# Minibinder substitutions against a Streptomyces molybdopterin-dependent oxidoreductase

The target is a molybdopterin-dependent oxidoreductase from Streptomyces, possibly one domain of the full protein.

Target sequence: MSRPNTAPHPTPAAAPAPTRTPAPASVPAGSFTLRGDVARPATLTVADLRRDWEQHRVEVVFDCATAGPQHHTFSGPLLREVATAARPRFDPARRKERSRFLIAVDGGDGHHALLSWAEIDADFGDAPVLLATRMDDRDLDGDGPQLVVPSDRCGARYVSAVTGIWIGSARLAAPLPSGT

Starting minibinder sequence: RWLSADALRFSAEQRDLDSPAGLAFSLSDPAGRELVDADPDAMNRQYVLERERRDGSTQATFRFRNPEIDRVVLDVRPEGGRLVARLLRARLR

Structure prediction before any mutation:
């Protein structure tokens, strides 16, 4: 023990064992992933959203360029509450970290919408954005949740059949990845 | 700026829906000047957000694009086969 080990160990090669961690063998219909700069990434279903969070109901009116005013009722959890459960990695050493986080939402038909974290945070915009599990008289279990943005005048951010949510900081470009 | 229920005159009526979104209501200052006339049939609100409570009541938040009133919060309870609403507070824009 008289001298430190001076030879660097080879960096382990690419991912040794996603095969040891059970990946979902199949993803249930109507499920979505929640990932990004979060401590608790997850794959969630509409049933999980209905079971695990308080349900809110919102009646909305928004403009559709082709069909005119739309009037719908949605039910489901607040996006803020679902996203908070994933524990976004707000760095306490950085000032105003919450104002630098984004939420990107993808749908099954290629819809993509962007929200800021501050938009839905109670200390900032406090918008009651939902991940809806029910639209009018229809449960969404087979399709996936509906993003509902009640503060918008147009419906362009109402992403149907959500397949993915990414939560992360807006930051300068990261170094090119080398096998992560 | 939030105004308490004591600062305002409030009346409500249930229309055809059996939910808070079906309420028509008015809000006035003490002198009787109308501040809000909310009518579900006229589509004059931006949204209605409902939070159900365990006692069977609902807290309903009505958001407006009205230049004076941003939102109105009601307590809505089923009583005697109909909905009864009480004003909790209103927020100035």
């Amino acid at each position: 023990m008289s001298r430190p080990n001076t030879a660097p160990h080879p960096t382990p090669a690419a991912a040794p064992a996603p095969t040891r961690t059970p990946a979902p063998a199949s993803v249930p219909a109507g499920s979505f992933t929640l990932r990004g700069d979060v401590a608790r990434p997850a794959t969630l279903t509409v049933a999980d959203l209905r079971r695990d969070w308080e349900q809110h109901r919102v009646e909305v009116v928004f403009d559709c360029a082709t069909a005119g005013p739309q009037h719908h009722t949605f039910s489901g959890p607040l996006l803020r509450e679902v996203a908070t459960a994933a524990r976004p990695r707000f760095d306490p050493a950085r000032r105003k970290e919450r104002s630098r986080f984004l939420i990107a939402v993808d749908g099954g038909d290629g819809h993509h919408a962007l929200l800021s974290w501050a938009e839905i945070d109670a200390d900032f915009g406090d918008a009651p954005v939902l991940l809806a599990t029910r639209m009018d008289d229809r449960d969404l279990d087979g399709d996936g949740p509906q993003l509902v943005v009640p503060s918008d005048r147009c419906g362009a951010r109402y992403v149907s059949a959500v397949t993915g949510i990414w939560i992360g900081s807006a930051r300068l470009a990261a170094p090119l990845p080398s096998g992560t | 700026r939030w105004l308490s229920a004591d600062a305002l005159r409030f009346s409500a009526e249930q229309r055809d829906l059996d939910s808070p979104a079906g309420l028509a209501f008015s809000l006035s200052d003490p002198a009787g000047r109308e501040l809000v006339d909310a009518d579900p049939d006229a589509m004059n609100r931006q949204y209605v957000l409902e939070r159900e409570r365990r006692d069977g009541s609902t807290q309903a938040t009505f958001r407006f694009r009205n230049p004076e009133i941003d939102r109105v919060v009601l307590d809505v309870r089923p009583e005697g086969g109909r909905l009864v609403a009480r004003l909790l507070r209103a927020r100035l824009r």

The structures here, and every effect on binding, are computed by prediction models; they are presumably reasonable guesses, not measurements.

## E to T at position 50

Q: The starting design is the first incumbent. Predict the direction in which E to T at position 50 of the binder shifts affinity for the target.

A: Downward; affinity likely drops, and by a large margin. E50 lies on a binder strand that runs along the target's edge. Its backbone pairs with the backbone of the target's R57, and its acidic side chain forms a salt bridge with that same arginine. T50 has no charge, so it cannot replace the salt bridge, which is probably a good part of the loss. The mutant's predicted pose is too uncertain to show what T50 touches instead. The starting design remains the incumbent.

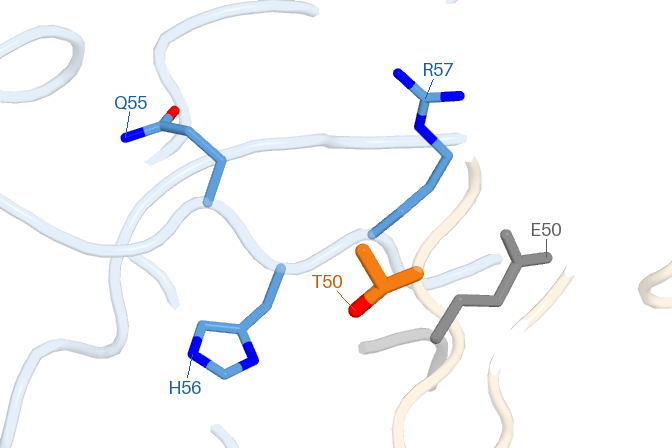
Close-up of E to T at position 50, with the old side chain in gray, the new one in orange and the target's Q55, H56 and R57 in blue. The close-ups each come from a single predicted structure, whose polar contacts are dashed; the text follows the consensus of the predictions, so the two can differ.

## R to Y at position 63

Q: For my report I need a short answer, if you would be so kind: what is the expected effect of R to Y at position 63 on binding?

A: It is expected to enhance binding, by a clear step. R63 sits on the strand next to the one carrying E50 and makes only slight contact with the target's S151. Y63 instead rests against the target's P128, and an aromatic ring is a natural partner for proline. Other contacts change too. Y47 now reaches S151, L49 reaches H56, and R71 forms a salt bridge with D126. In exchange, M43 leaves H71, R45 loses its salt bridge with E59, and the Q46 side chain loses its hydrogen bond to the backbone of S151. The gain may therefore come from the whole rearrangement. The mutant becomes the incumbent.

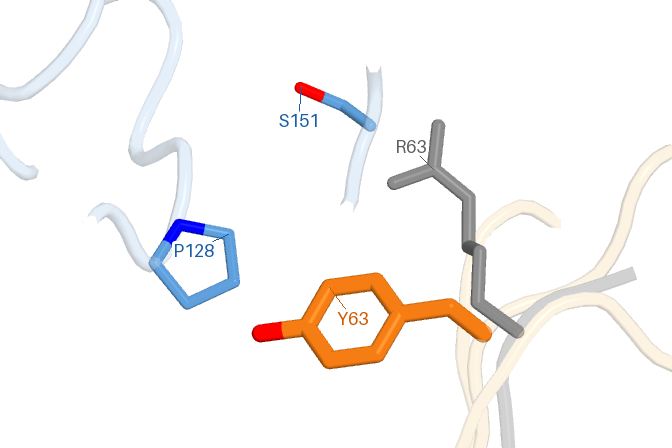
Close-up of R to Y at position 63, with the target's P128 and S151 drawn.

## A to R at position 42

Q: True or false: the variant with A to R at position 42 is predicted to bind the target less tightly than the incumbent does.

A: True, it is predicted to bind less tightly, by a plain margin. Position 42 is in a binder loop, and neither A42 nor R42 holds a steady contact with the target. Nearby, the model even recovers two interactions: the salt bridge between R45 and the target's E59, and the hydrogen bond from the Q46 side chain to the backbone of S151. On contacts alone the mutant looks no poorer, so they do not explain the result. The incumbent, with Y63, stays.

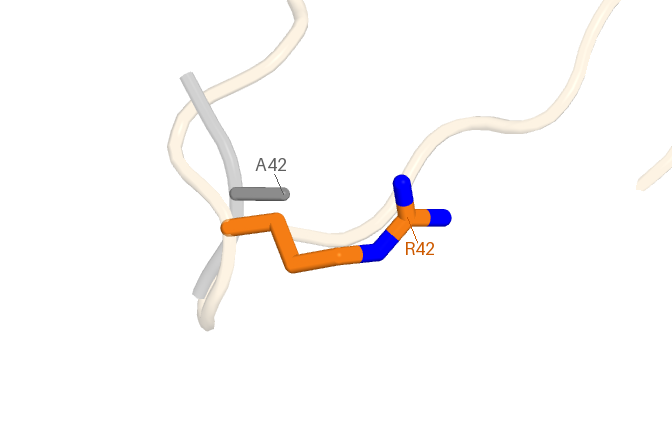
Close-up of A to R at position 42, with the old binder laid onto the new pose and no target residue close enough to be drawn.

## S to R at position 26

Q: What's the predicted binding outcome of S to R at position 26?

A: An improvement, of plain size, according to the prediction. Position 26 is on a binder strand away from the target, and neither S26 nor R26 touches it steadily. The visible changes are elsewhere. R71, already in a salt bridge with the target's D126, now also packs against that residue, and its side chain hydrogen-bonds to its backbone. R65 no longer packs on R153. The firmer hold on D126 could account for the gain, but how a distant residue would bring it about is not visible in the contacts. The mutant becomes the incumbent, now carrying Y63 and R26.

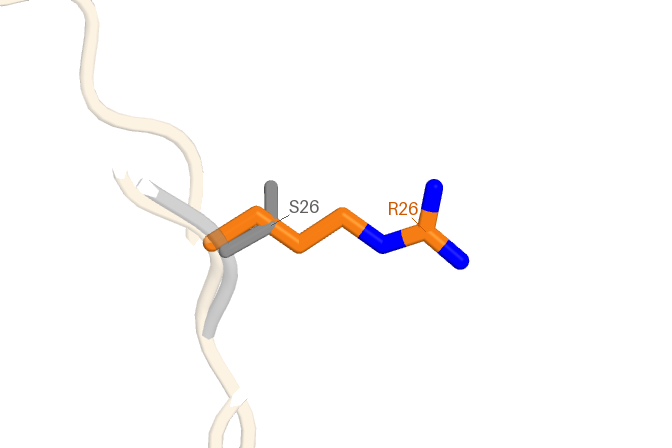
Close-up of S to R at position 26, with no target residue close enough to be drawn.

## Y to L at position 63

Q: When comparing with the incumbent, could you kindly tell me if the version with Y to L at position 63 has improved predicted binding to the target?

A: No, predicted binding has declined, and steeply. Y63 rests on the target's P128. Leucine is also nonpolar, but it has neither the aromatic ring nor the hydroxyl group of tyrosine, so greasiness alone seems not to be enough here. The model gives no trustworthy pose for this mutant, which leaves the fate of the P128 contact unknown. The incumbent keeps Y63.

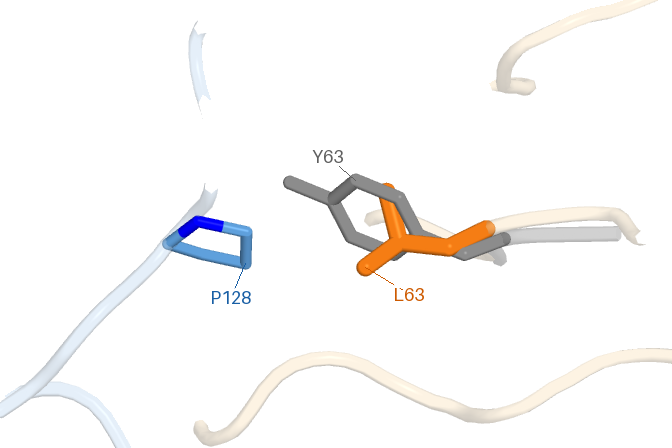
Close-up of Y to L at position 63, with the variant laid onto the earlier design's pose and the target's P128 drawn.

## Y to W at position 63

Q: Predict the direction in which Y to W at position 63 shifts affinity for the target.

A: Downward; affinity likely drops, again by a large margin. W63 is aromatic and still packs on the target's P128, so that contact by itself does not secure the predicted affinity. The binder settles differently on the target: L49 moves from H56 to V58, and R71 loses its side-chain hydrogen bond to the backbone of D126. Tryptophan is bulkier than tyrosine, and its size may be what forces the shift. The incumbent is unchanged.

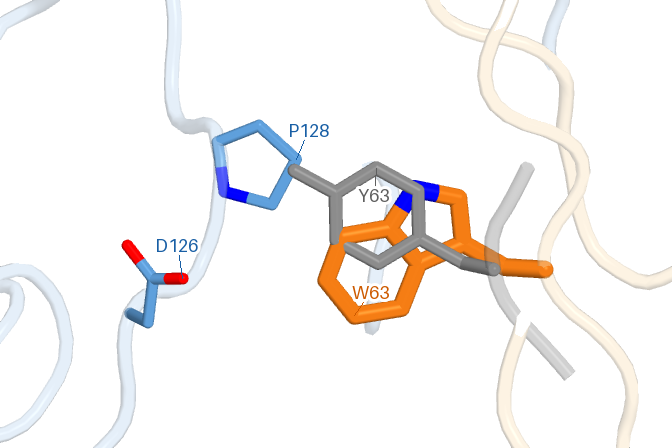
Close-up of Y to W at position 63, with the target's D126 and P128 drawn.

## Y to H at position 63

Q: For my report I need a short answer, if you would be so kind: what is the expected effect of Y to H at position 63 on binding?

A: It is expected to diminish binding, severely. Histidine has an aromatic ring, but a smaller and more polar one than tyrosine's, and probably a poorer match for the target's P128. No reliable pose emerges for the mutant, so its contacts cannot be compared directly with those of Y63. The incumbent holds its place.

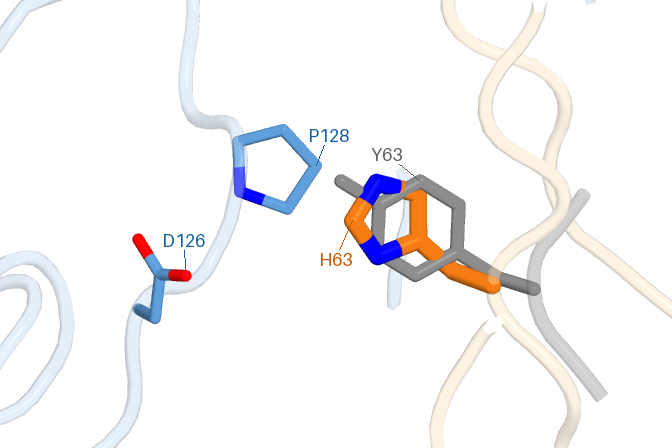
Close-up of Y to H at position 63, with the variant laid onto the earlier design's pose and the target's D126 and P128 drawn.

## R to K at position 51

Q: True or false: the variant with R to K at position 51 is predicted to bind the target less tightly than the incumbent does.

A: True, it is predicted to bind much less tightly. R51 follows E50 on the same binder strand and lies against the target's E54 and H56. Lysine keeps the positive charge, so charge alone does not appear to meet the need. What it lacks is arginine's broad, flat end group, which may matter for packing on these two residues. The mutant has no dependable pose to confirm this. The incumbent keeps R51.

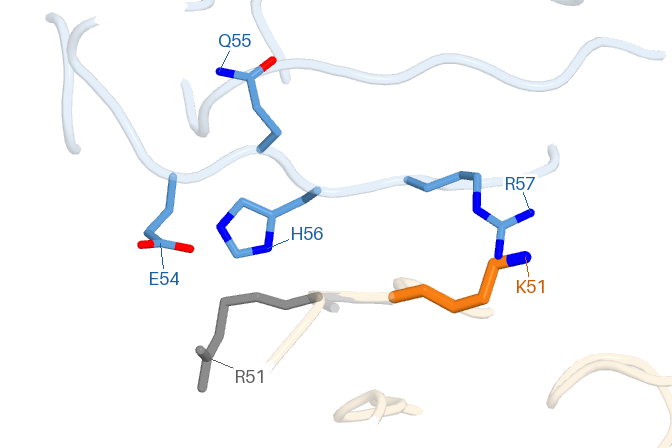
Close-up of R to K at position 51, with the variant laid onto the earlier design's pose and the target's E54, Q55, H56 and R57 drawn.

## L to S at position 49

Q: What's the predicted binding outcome of L to S at position 49?

A: A reduction, and a large one, in the model's estimate. L49 is on the central binder strand and packs on the target's H56 and P128. Serine is small and polar, so it offers little nonpolar surface to either residue, a likely reason for the fall. The prediction does not settle on a pose for S49, so no replacement contacts can be named. The incumbent stays as it was.

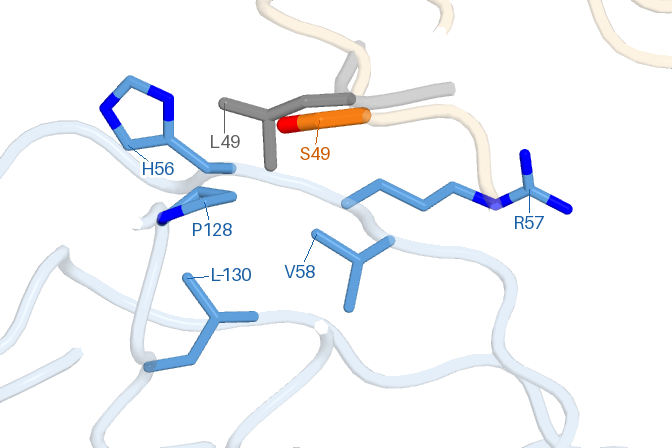
Close-up of L to S at position 49, with the target's H56, R57, V58, P128 and L130 drawn.

## R to I at position 65

Q: When comparing with the incumbent, could you kindly tell me if the version with R to I at position 65 has improved predicted binding to the target?

A: No, predicted binding has declined by a large margin. R65 is in a binder loop, close to the target's R153, and two positive charges side by side should repel. Isoleucine removes that repulsion, yet the mutant does far worse and loses a confident pose. A nonpolar side chain may simply be unsuited to this charged neighborhood. The incumbent keeps R65.

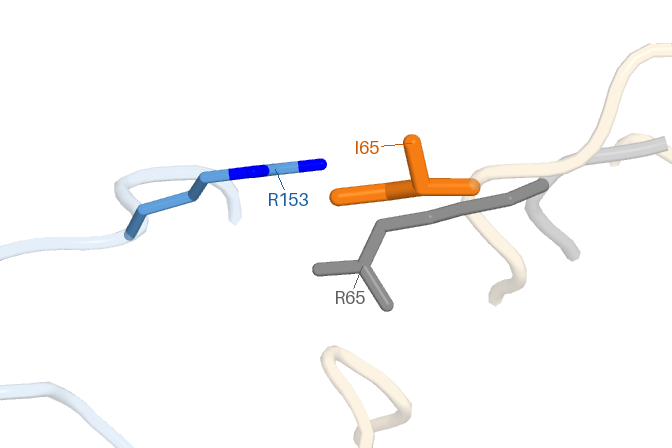
Close-up of R to I at position 65, with the target's R153 drawn.

## R to D at position 65

Q: Predict the direction in which R to D at position 65 shifts affinity for the target.

A: Neither direction; affinity is likely unchanged. D65 swaps the like charge facing the target's R153 for an opposite one, which might sound like a sure gain. In the model, however, D65 makes only slight contact with R153, so the attraction is probably too weak to count for much. The incumbent, still with R65, is retained.

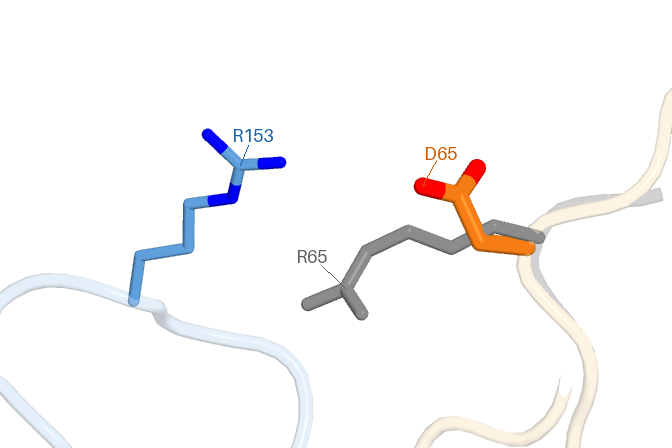
Close-up of R to D at position 65, with the target's R153 drawn.

## Y to F at position 47

Q: For my report I need a short answer, if you would be so kind: what is the expected effect of Y to F at position 47 on binding?

A: It is expected to enhance binding, by a clear step. Y47, on the central binder strand, packs on the target's V58, P128, P150 and S151. F47 keeps the first three and gives up S151, while L49 lets go of P128. The mutant thus scores better with fewer contacts. One plausible reason is that phenylalanine, lacking the hydroxyl group, suits a mostly nonpolar pocket of valine and prolines. The mutant becomes the incumbent, with R26, F47 and Y63.

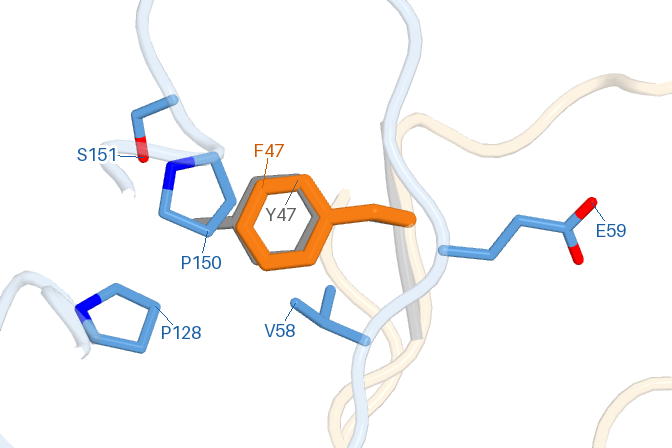
Close-up of Y to F at position 47, with the target's V58, E59, P128, P150 and S151 drawn.

## Q to L at position 46

Q: True or false: the variant with Q to L at position 46 is predicted to bind the target less tightly than the incumbent does.

A: False; predicted binding is roughly equal. Q46, next to F47 on the strand, only grazes the target's P150 and S151 in the incumbent, and L46 has no steady contact at all. With so little interaction to lose, a neutral result is unsurprising. The incumbent keeps Q46.

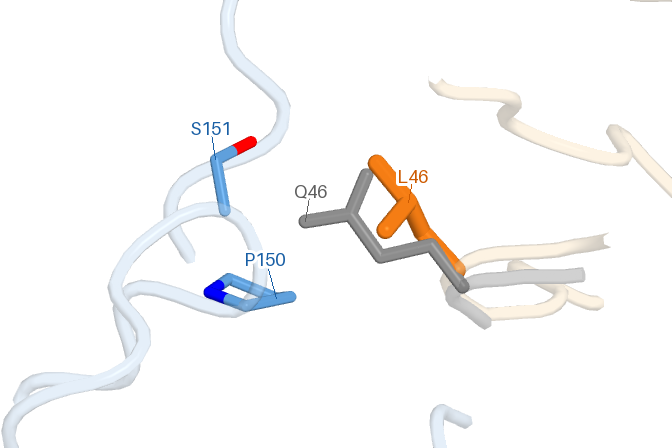
Close-up of Q to L at position 46, with the target's P150 and S151 drawn.

## V to A at position 48

Q: What's the predicted binding outcome of V to A at position 48?

A: A reduction, predicted to be large. V48 sits mid-strand between F47 and L49 and has only light contact with the target's R57, V58 and E59. Those contacts alone would not suggest so heavy a loss. Alanine is smaller, and the missing bulk may matter to the strand itself more than to the target, though the mutant's unreliable pose leaves this open. The incumbent keeps V48.

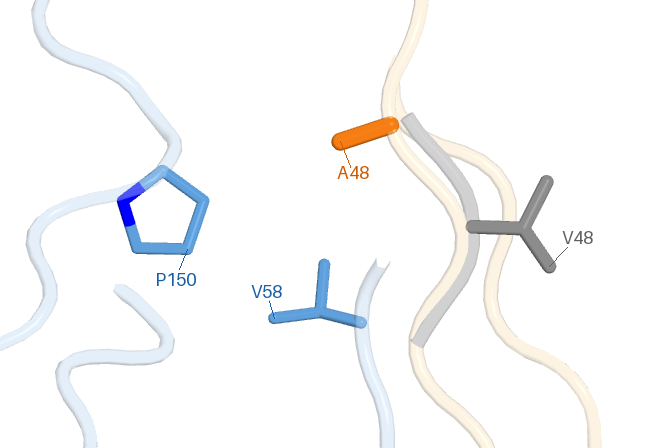
Close-up of V to A at position 48, with the variant laid onto the earlier design's pose and the target's V58 and P150 drawn.

## R to L at position 91

Q: When comparing with the incumbent, could you kindly tell me if the version with R to L at position 91 has improved predicted binding to the target?

A: No, predicted binding is on a par. R91 is on a strand near the binder's end, and its side chain hydrogen-bonds to the backbone of the target's F124. L91 cannot form that bond and finds no steady contact to replace it. The bond therefore appears to add little to the predicted affinity. The incumbent keeps R91.

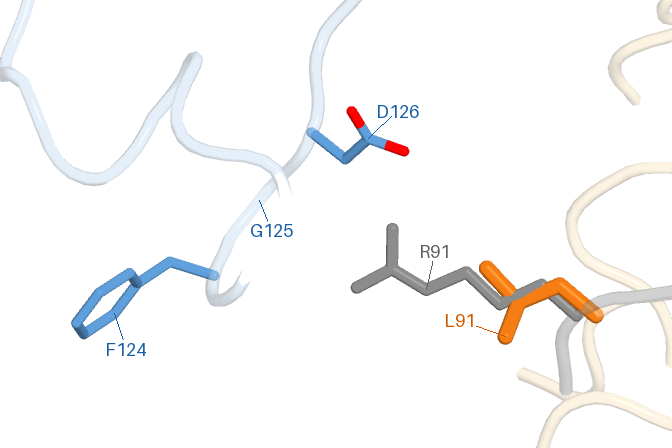
Close-up of R to L at position 91, with the target's F124, G125 and D126 drawn.

## Y to R at position 63

Q: Predict the direction in which Y to R at position 63 shifts affinity for the target.

A: Downward; affinity likely drops by a large margin. This substitution restores the starting residue in the present incumbent. R63 trades the packing on the target's P128 for a hydrogen bond to S151. Around it, V48 pairs backbone to backbone with E59, E50 packs on R57, and L49 moves from H56 to V58, while R91 loses its bond to the backbone of F124. The new polar contacts evidently do not compensate, perhaps because a charged chain cannot replace an aromatic ring beside proline. The incumbent keeps Y63.

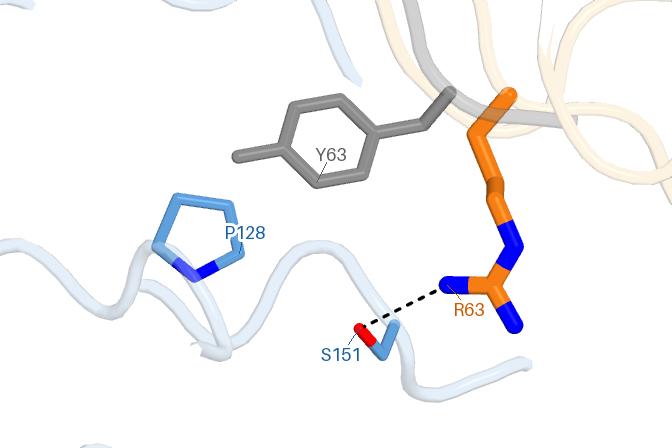
Close-up of Y to R at position 63, with the target's P128 and S151 drawn.

## R to Y at position 91

Q: For my report I need a short answer, if you would be so kind: what is the expected effect of R to Y at position 91 on binding?

A: It is expected to diminish binding, by a plain margin. Y91, like L91, loses the hydrogen bond to the backbone of the target's F124 and gains no steady contact. Here, though, R71 also loses its side-chain hydrogen bond to the backbone of D126. Since L91 is neutral, the disturbance at R71 is the likelier source of the decline, possibly caused by tyrosine's bulky ring. The incumbent remains.

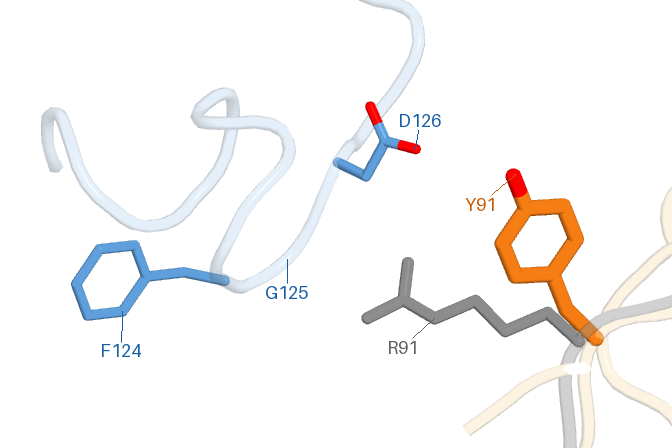
Close-up of R to Y at position 91, with the target's F124, G125 and D126 drawn.

## V to K at position 48

Q: True or false: the variant with V to K at position 48 is predicted to bind the target less tightly than the incumbent does.

A: True, it is predicted to bind far less tightly. Lysine is long and charged where V48 is compact and nonpolar, a poor exchange in the middle of this strand. As with A48, no confident pose is available to show which contacts fail. The incumbent keeps V48.

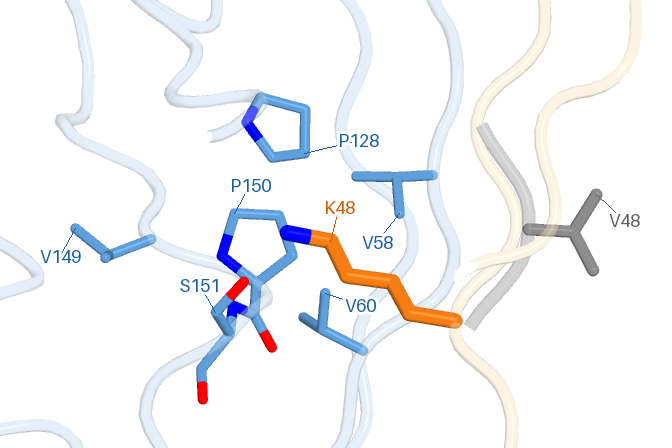
Close-up of V to K at position 48, with the variant laid onto the earlier design's pose and the target's V58, V60, P128, V149, P150 and S151 drawn.

## The overall best design

The last incumbent is the overall best: the starting design with S to R at position 26, Y to F at position 47 and R to Y at position 63. Its predicted affinity is far better than that of the start.

Final minibinder sequence: RWLSADALRFSAEQRDLDSPAGLAFRLSDPAGRELVDADPDAMNRQFVLERERRDGSTQATFYFRNPEIDRVVLDVRPEGGRLVARLLRARLR

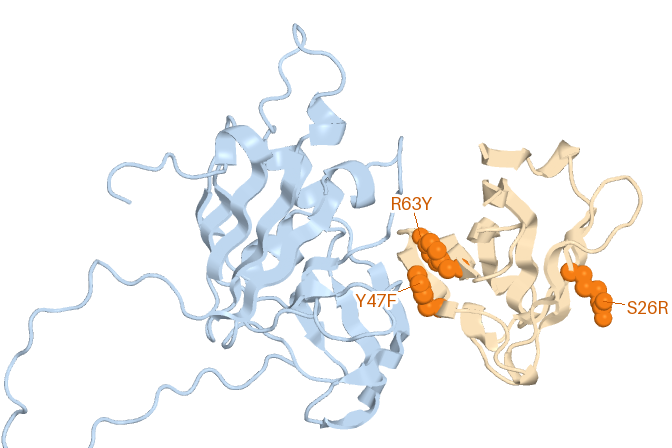
The whole final complex, with the target in pale blue, the binder in pale orange and the side chains that differ from the start shown as orange spheres.

## What this target wants from a binder

The predictions favor a binder strand, positions 47 to 51, laid along the target's H56 to E59. On it they favor phenylalanine at 47 against V58, P128 and P150, a nonpolar leucine at 49, glutamate at 50 to pair with R57, and arginine rather than lysine at 51 beside E54 and H56. Valine is favored at 48 over both smaller alanine and charged lysine, though its light contacts do not explain why.

Position 63 is the most exacting: tyrosine beside P128 is preferred to arginine, leucine, tryptophan and histidine. Touching P128 is not sufficient, since tryptophan does so and still falls far behind.

R71, held to D126, looks valuable, but no substitution tests it directly. Position 65 accepts either charge near R153 but not isoleucine. Positions 46 and 91 are more forgiving, although tyrosine at 91 is best avoided. Away from the interface, arginine is favored at 26 and disfavored at 42, for reasons the contacts do not reveal.